Scientist: How does a binder grip a site where exposed aromatic rings sit among charged side chains? It has to cover the rings without stranding charges away from water. The target is a bacterial DUF302 domain-containing protein, and the binder is a nanobody, both numbered sequentially.

Target: MRPEDCPRGPQKGTSLFYIVESSKSFYEACFDLDPVIQRLGFVILHTYDFSEILSRKGIGLDEECQVFEICNYRYAEKMLATDMQLSLTMPWRISIFTENGATKISLARPSTMLAELGENAELSRIASEIEAKMVMIVDETR

Starting nanobody: QVQLQESGGGLVQAGGSLRLSCAASGSISDISRMGWYRQAPGKQREFVAISTINRIDYAGSVKGRFTISRDNAKNTVYLQMNSLEPEDTAVYYCNVRYDYVDYWGQGTQVTVSA

Modelled complex:
């Protein structure tokens, strides 16, 4: 088996998201996520419980979904010091949702979001660092 | 605001049963979810069970042994704990979510002896 015959991980421009399945229940995963986020140097700025949000508007959702907006203030400062339009790429997001009885834990890749803004070596490095930590958060919560 | 009163904790031998209850009071009209969490000595608090408008959910470690139920007329949530094991020893906390705010009880001790 050659390495090229066993593709692994995301490539630039090939995947917007990193998604893993968890054996935890939905609410178990949501509760376990918080301390992992904090341990890896992020804070939760806001959480959206879409089942609750939609239910308050009379809209039923058969699945569960929570979106967590997370931030690391030093990374945020570095990105905004480089280009203020990067505010449109923040805060960073982790989503936990159910799909056919399975709990999924996911992130939106910062590297993909920045690809449309052209090549900047420092931004690419920062995006990769943020993304690596977000992958660790997802994998450790799993 | 919302006040929570837990009850039903105590000492029980392995294999035994306990029923916890938690009554929510205050200016409330529709609690979206009520649940149970626990914290063993030296460990982080962990999820046990939750009842939302549409779902009941359990931690894997308690599924099949514990049953959550609620009485919406009394704003009360129950946790029936069967086949208790020493590893279930913890302070059990009631949690409710009302108007996007989480409220926590003071906890009730459950001790399961071998």
């Amino acid at each position: 088996m050659r390495p090229e015959d066993c593709p692994r991980g995301p490539q630039k421009g090939t995947s917007l998201f990193y998604i893993v399945e968890s054996s935890k229940s939905f609410y178990e995963a949501c509760f376990d996520l918080d301390p992992v986020i904090q341990r890896l140097g992020f804070v939760i700025l806001h959480t959206y419980d879409f089942s609750e949000i939609l239910s308050r508007k009379g809209i039923g959702l058969d699945e569960e979904c929570q979106v967590f907006e997370i931030c690391n203030y030093r990374y945020a400062e570095k990105m905004l010091a480089t280009d203020m339009q990067l505010s449109l790429t923040m805060p960073w997001r982790i989503s936990i949702f159910t799909e056919n009885g399975a709990t999924k834990i996911s992130l939106a890749r910062p590297s993909t979001m920045l690809a449309e803004l052209g090549e900047n070596a420092e931004l690419s490095r920062i995006a990769s660092e943020i993304e690596a930590k977000m992958v660790m958060i997802v994998d450790e919560t799993r | 605001q919302v006040q929570l009163q837990e009850s039903g904790g105590g000492l029980v031998q392995a294999g035994g049963s306990l029923r916890l209850s938690c009554a929510a009071s205050g200016s409330i009209s529709d609690i979206s979810r009520m649940g149970w969490y626990r914290q063993a000595p030296g460990k982080q608090r962990e999820f046990v069970a939750i009842s939302t408008i549409n779902r009941i959910d359990y931690a894997g470690s308690v599924k099949g042994r514990f049953t959550i139920s609620r009485d919406n007329a009394k704003n009360t949530v129950y946790l029936q704990m069967n086949s208790l094991e020493p590893e279930d020893t913890a302070v059990y906390y009631c949690n409710v979510r009302y108007d996007y705010v989480d409220y926590w009880g003071q906890g009730t001790q459950v001790t399961v002896s071998a």

Colleague: The structures and every shift in binding are predictions, not measurements. Initially, the nanobody's framework covers the target's F31, its CDR2 loop lies against the target's Y27, and its arginines pair with the target's D49, E52 and E64.

Scientist: The first step swaps R to L at position 33, A to G at position 59 and Y to W at position 100. What do the old residues touch?

Colleague: R33 in CDR1 forms a salt bridge with target D49, A59 in CDR2 grazes target E28, and Y100 in CDR3 packs against and hydrogen-bonds to target R56. The variant ranks far lower, with no reliable pose. Losing the charge pair may contribute.

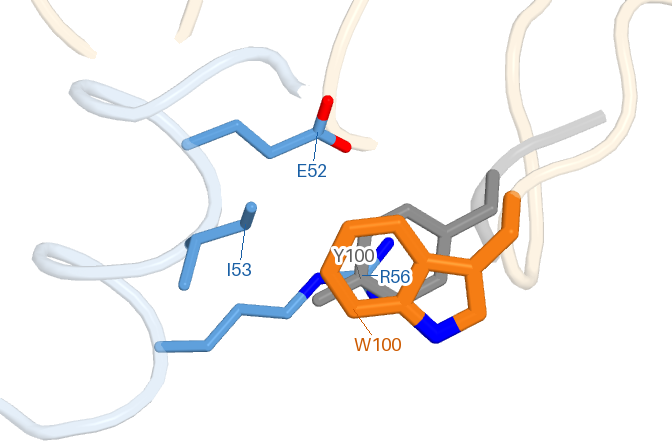
Y to W at position 100 near target E52, I53 and R56, with the old side chain gray, the new orange and target residues blue. Throughout, dashed lines are the polar contacts of just the one model drawn; only those that persist from model to model count as bonds in the text.

Scientist: What about Y to R at position 58 and A to R at position 59?

Colleague: In CDR2, Y58's backbone hydrogen-bonds to target S25, beside A59's light touch on target E28. These swaps are expected to hurt badly. No convincing pose emerges; perhaps two long cations crowd this close approach.

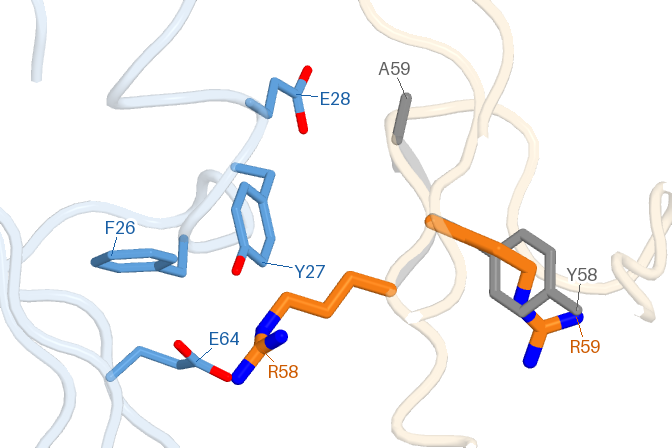
Arginines at 58 and 59, overlaid on the earlier pose, near target F26, Y27, E28 and E64.

Scientist: And T to M at position 52, with R to K at position 55?

Colleague: Within CDR2, T52 rests on target Y27 and R55 pairs with target E64. The result ranks far lower and its placement is uncertain. The charge is preserved, so shape may matter.

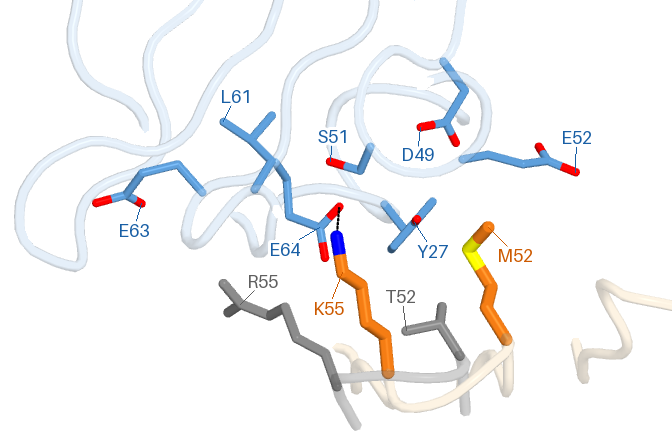
M52 and K55 near target Y27, D49, E52 and E64.

Scientist: Suppose we swap S to L at position 32, T to L at position 52 and Y to T at position 100?

Colleague: S32 in CDR1 hydrogen-bonds to target E52, while T52 and Y100 meet target Y27 and R56. This ranks lower, without a dependable pose to apportion blame.

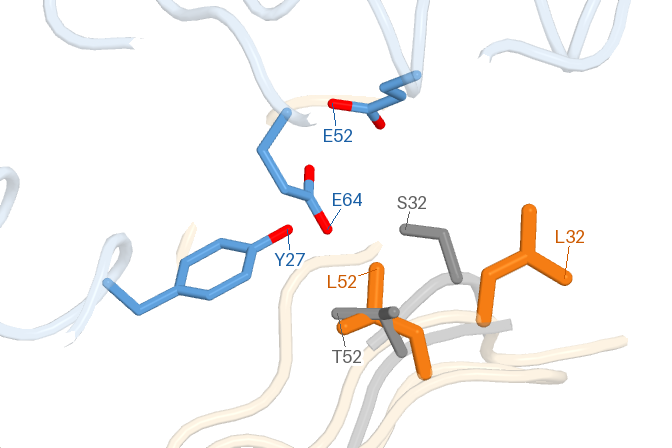
L32 and L52 near target Y27, E52 and E64.

Scientist: How about S to T at position 32, R to Y at position 33 and D to K at position 57?

Colleague: S32 and R33 hold target E52 and D49. D57 in CDR2 hydrogen-bonds to target S25 and the backbone of target F26 and Y27. The combination ranks far lower and cannot be placed confidently. Lysine cannot accept backbone hydrogen bonds as aspartate does, which is one plausible cause.

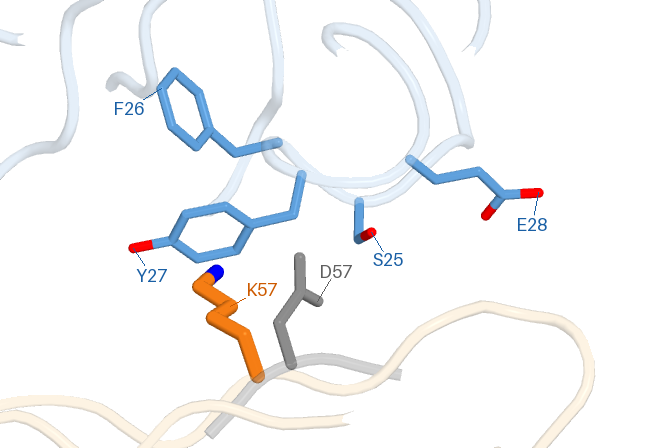
D to K at position 57 beside target S25, F26, Y27 and E28.

Scientist: What of I to S at position 53, Y to F at position 100 and V to I at position 101?

Colleague: I53 in CDR2 brushes target S55, Y100 holds target R56, and V101 in CDR3 has no stable contact. This variant ranks higher and becomes the incumbent. F100 packs against target E52, I53 and R56, while S53 and I101 make no lasting contact. Binder R33 gains a hydrogen bond to target Y27, though S32 loses its own. Dropping the hydroxyl may let the ring settle on the helix, but no swap is isolated.

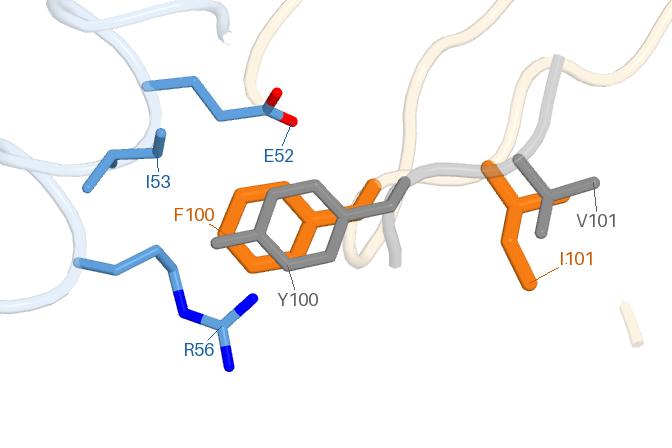
F100 and I101 near target E52, I53 and R56.

Scientist: From there, T to I at position 52 and R to K at position 97?

Colleague: T52 lies on target Y27, and R97 in CDR3 forms a salt bridge with target E52. The pair is expected to hurt. I52 keeps the packing, but K97 disengages and binder R33 loses target D49 and Y27. Arginine's broad charged head may organize this patch better.

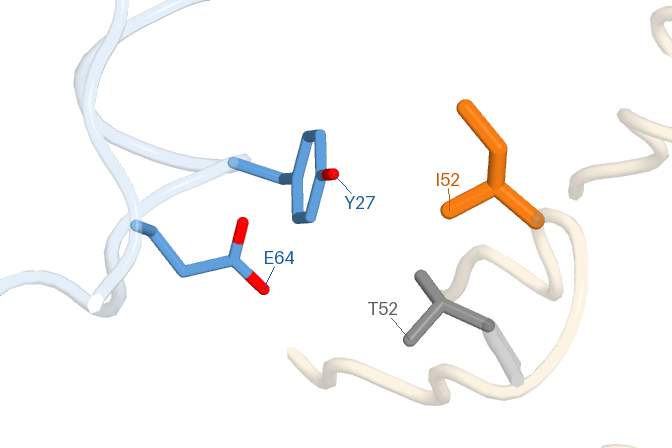
T to I at position 52 near target Y27 and E64.

Scientist: And N to R at position 54, with Y to V at position 98?

Colleague: Neither N54 in CDR2 nor Y98 in CDR3 touches the target consistently. The swaps are expected to help, giving a new incumbent. R54 hydrogen-bonds to target Y27, packs against target S51 and pairs with target E64. Binder S32 regains target E52 and R97 adds target D49, though R33 leaves target Y27. Since V98 stays out of contact, arginine's reach is the likelier explanation.

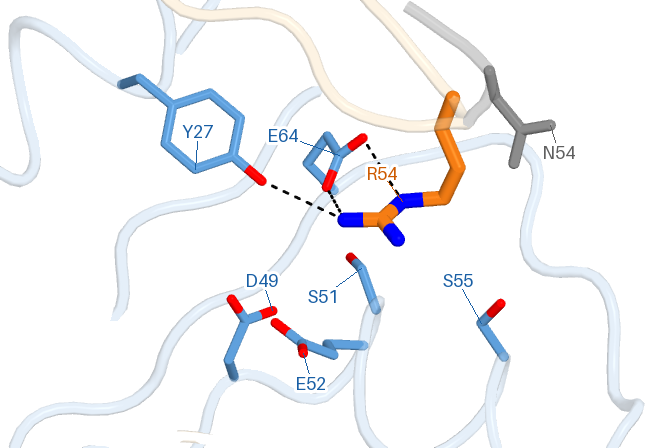
N to R at position 54 among target Y27, D49, S51, E52 and E64.

Scientist: What about D to W at position 57 and D to W at position 99?

Colleague: D57 holds the backbone of target F26 and Y27; D99 in CDR3 skims target R56. The variant ranks far below the incumbent, with no trustworthy pose. A bulky indole probably cannot replace the carboxylate at 57.

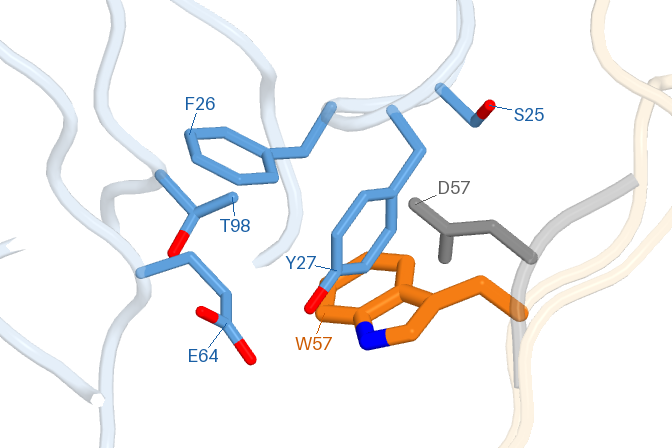
D to W at position 57 near target S25, F26, Y27 and E64.

Scientist: Then R to H at position 54 and Y to N at position 58?

Colleague: R54 links target Y27, S51 and E64, and Y58's backbone meets target S25. This ranks lower. Both new residues make only glancing contact, although binder R55 picks up a salt bridge to target E64. Histidine, shorter and mostly neutral, seems a poor substitute.

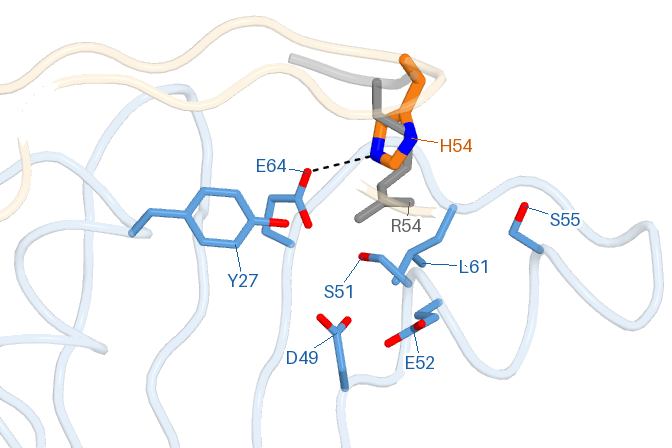
R to H at position 54 near target Y27, S51, L61 and E64.

Scientist: How do R to K at position 54 and A to Q at position 59 fare?

Colleague: They replace that same arginine and the alanine grazing target E28, and are expected to hurt greatly. K54 bonds instead to target L61's backbone. Q59 hardly engages, while binder G60 loses target E28 and F47 loses target F31. Charge alone may be insufficient at 54, or glutamine may displace the framework.

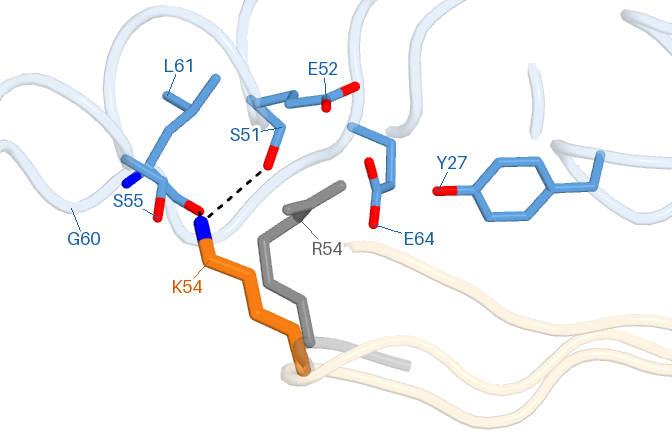
R to K at position 54 near target Y27, L61 and E64.

Scientist: And D to M at position 30, with R to N at position 54?

Colleague: D30 in CDR1 only brushes target R56, whereas R54 holds target Y27, S51 and E64. The design ranks lower. M30 remains peripheral and N54 makes no stable contact. With V98 still present, this supports arginine as the source of the earlier predicted gain.

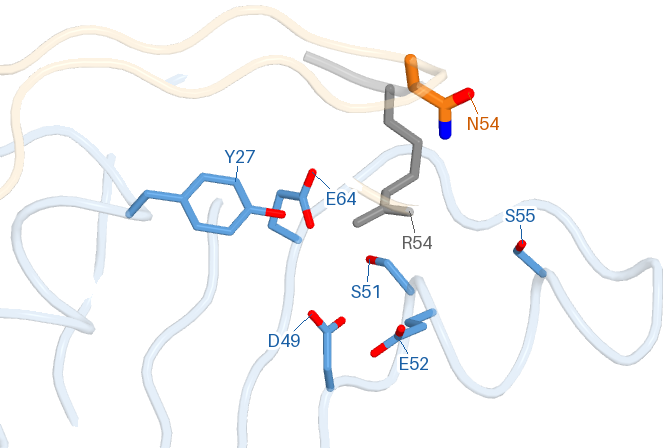
R to N at position 54 near target Y27, S51 and E64.

Scientist: What about S to L at position 32 and Y to I at position 58?

Colleague: S32 hydrogen-bonds to target E52, and Y58's backbone to target S25. Together the swaps rank far lower. L32 packs against target E52 and R56, I58 scarcely reaches target S25, and binder R54 loses target Y27 and S51. Greasy contact with charged residues apparently fails to repay the lost bonds.

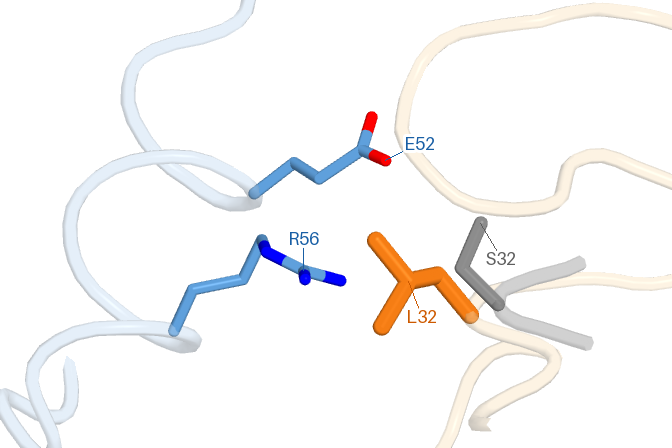
S to L at position 32 beside target E52 and R56.

Scientist: Suppose S to K at position 32 comes with D to S at position 57?

Colleague: S32 bonds to target E52, and D57 to the target's backbone. A large loss is expected, and no pose is credible. Serine may be too short to replace aspartate, though lysine could also be responsible.

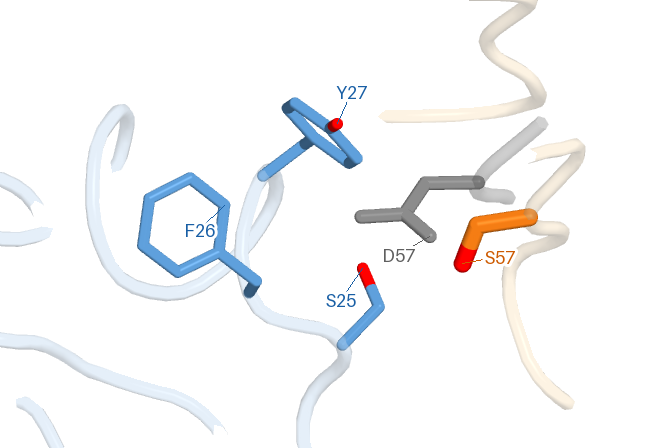
D to S at position 57 beside target S25, F26 and Y27.

Scientist: And D to G at position 30, with R to D at position 97?

Colleague: D30 grazes target R56, while R97 bridges target D49 and E52. This is expected to hurt. G30 loses contact, D97 pairs with target R56, and binder S32 loses target E52. Even with that new salt bridge, an acid probably suits this acidic neighborhood poorly.

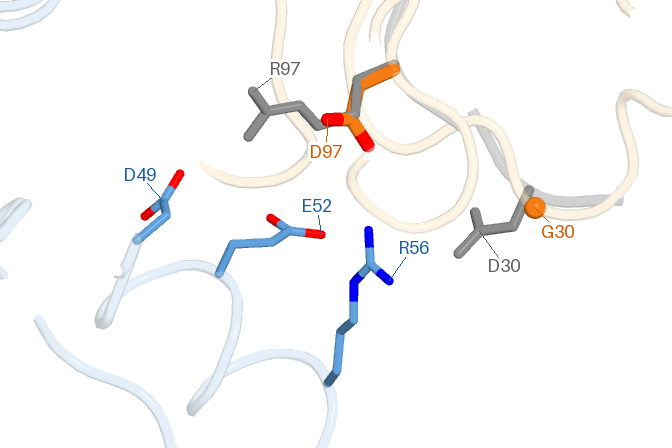
D97 and G30 near target D49, E52 and R56.

Scientist: What of I to W at position 50 and D to F at position 57?

Colleague: Both CDR2 residues lie against target Y27, with D57 also holding its backbone. The variant ranks far lower and lacks a reliable pose. The larger rings may crowd that tyrosine.

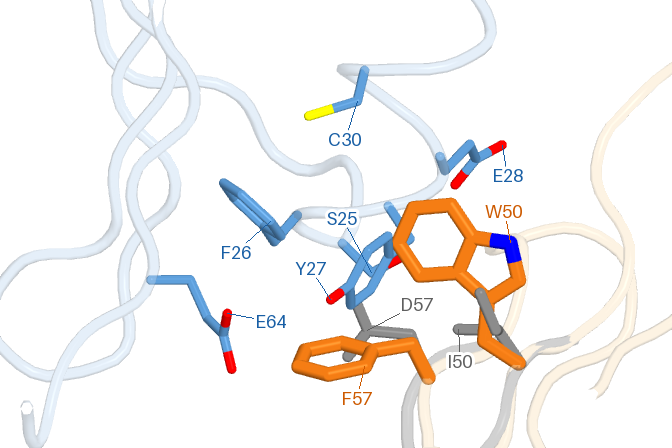
W50 and F57, overlaid on the earlier pose, near target S25, F26, Y27 and E28.

Scientist: And R to G at position 54, with D to L at position 57?

Colleague: R54 and D57 hydrogen-bond to target Y27's side chain or backbone. Replacing them is expected to hurt severely, and the pose is unresolved. Leucine approximates aspartate's shape, suggesting that the polar groups matter.

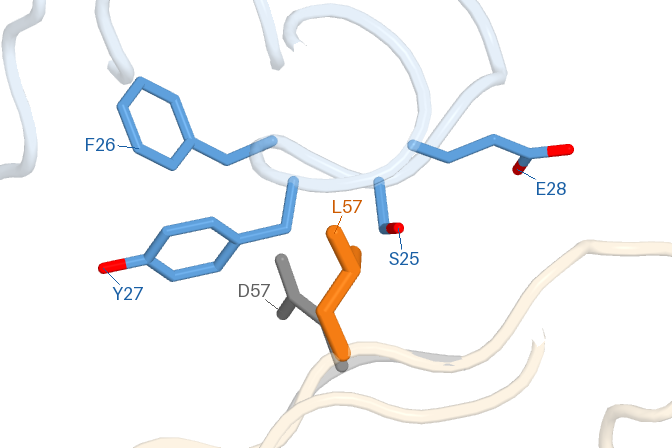
D to L at position 57, overlaid on the earlier pose, beside target S25, F26, Y27 and E28.

Scientist: Which design comes out best overall?

Colleague: The incumbent carrying S53, R54, V98, F100 and I101. It ranks far higher than the start, with a moderately confident predicted interface.

Final nanobody: QVQLQESGGGLVQAGGSLRLSCAASGSISDISRMGWYRQAPGKQREFVAISTSRRIDYAGSVKGRFTISRDNAKNTVYLQMNSLEPEDTAVYYCNVRVDFIDYWGQGTQVTVSA

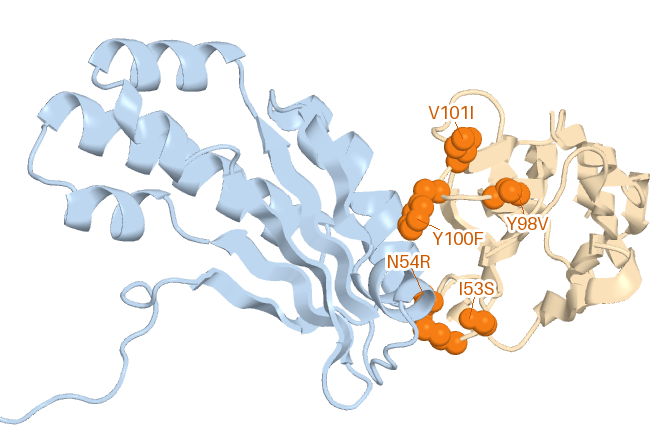
The final complex, with target pale blue, binder pale orange and changed side chains as orange spheres.

Scientist: So what does this target want from a binder?

Colleague: The predictions favor nonpolar cover for target F31 and Y27, supplied by binder Y37, F47, I50, T52 and R45's stem. They favor arginines at binder positions 33, 54 and 97 facing target D49, E64 and E52, a small hydrogen-bond donor at 32, and phenylalanine at 100 against the helix. Aspartate at 57 appears central, since every variant replacing it ranks far lower, though always alongside other swaps. The predictions argue against trading these arginines for lysine, crowding target Y27, or disturbing the backbone contacts at binder positions 58 and 60.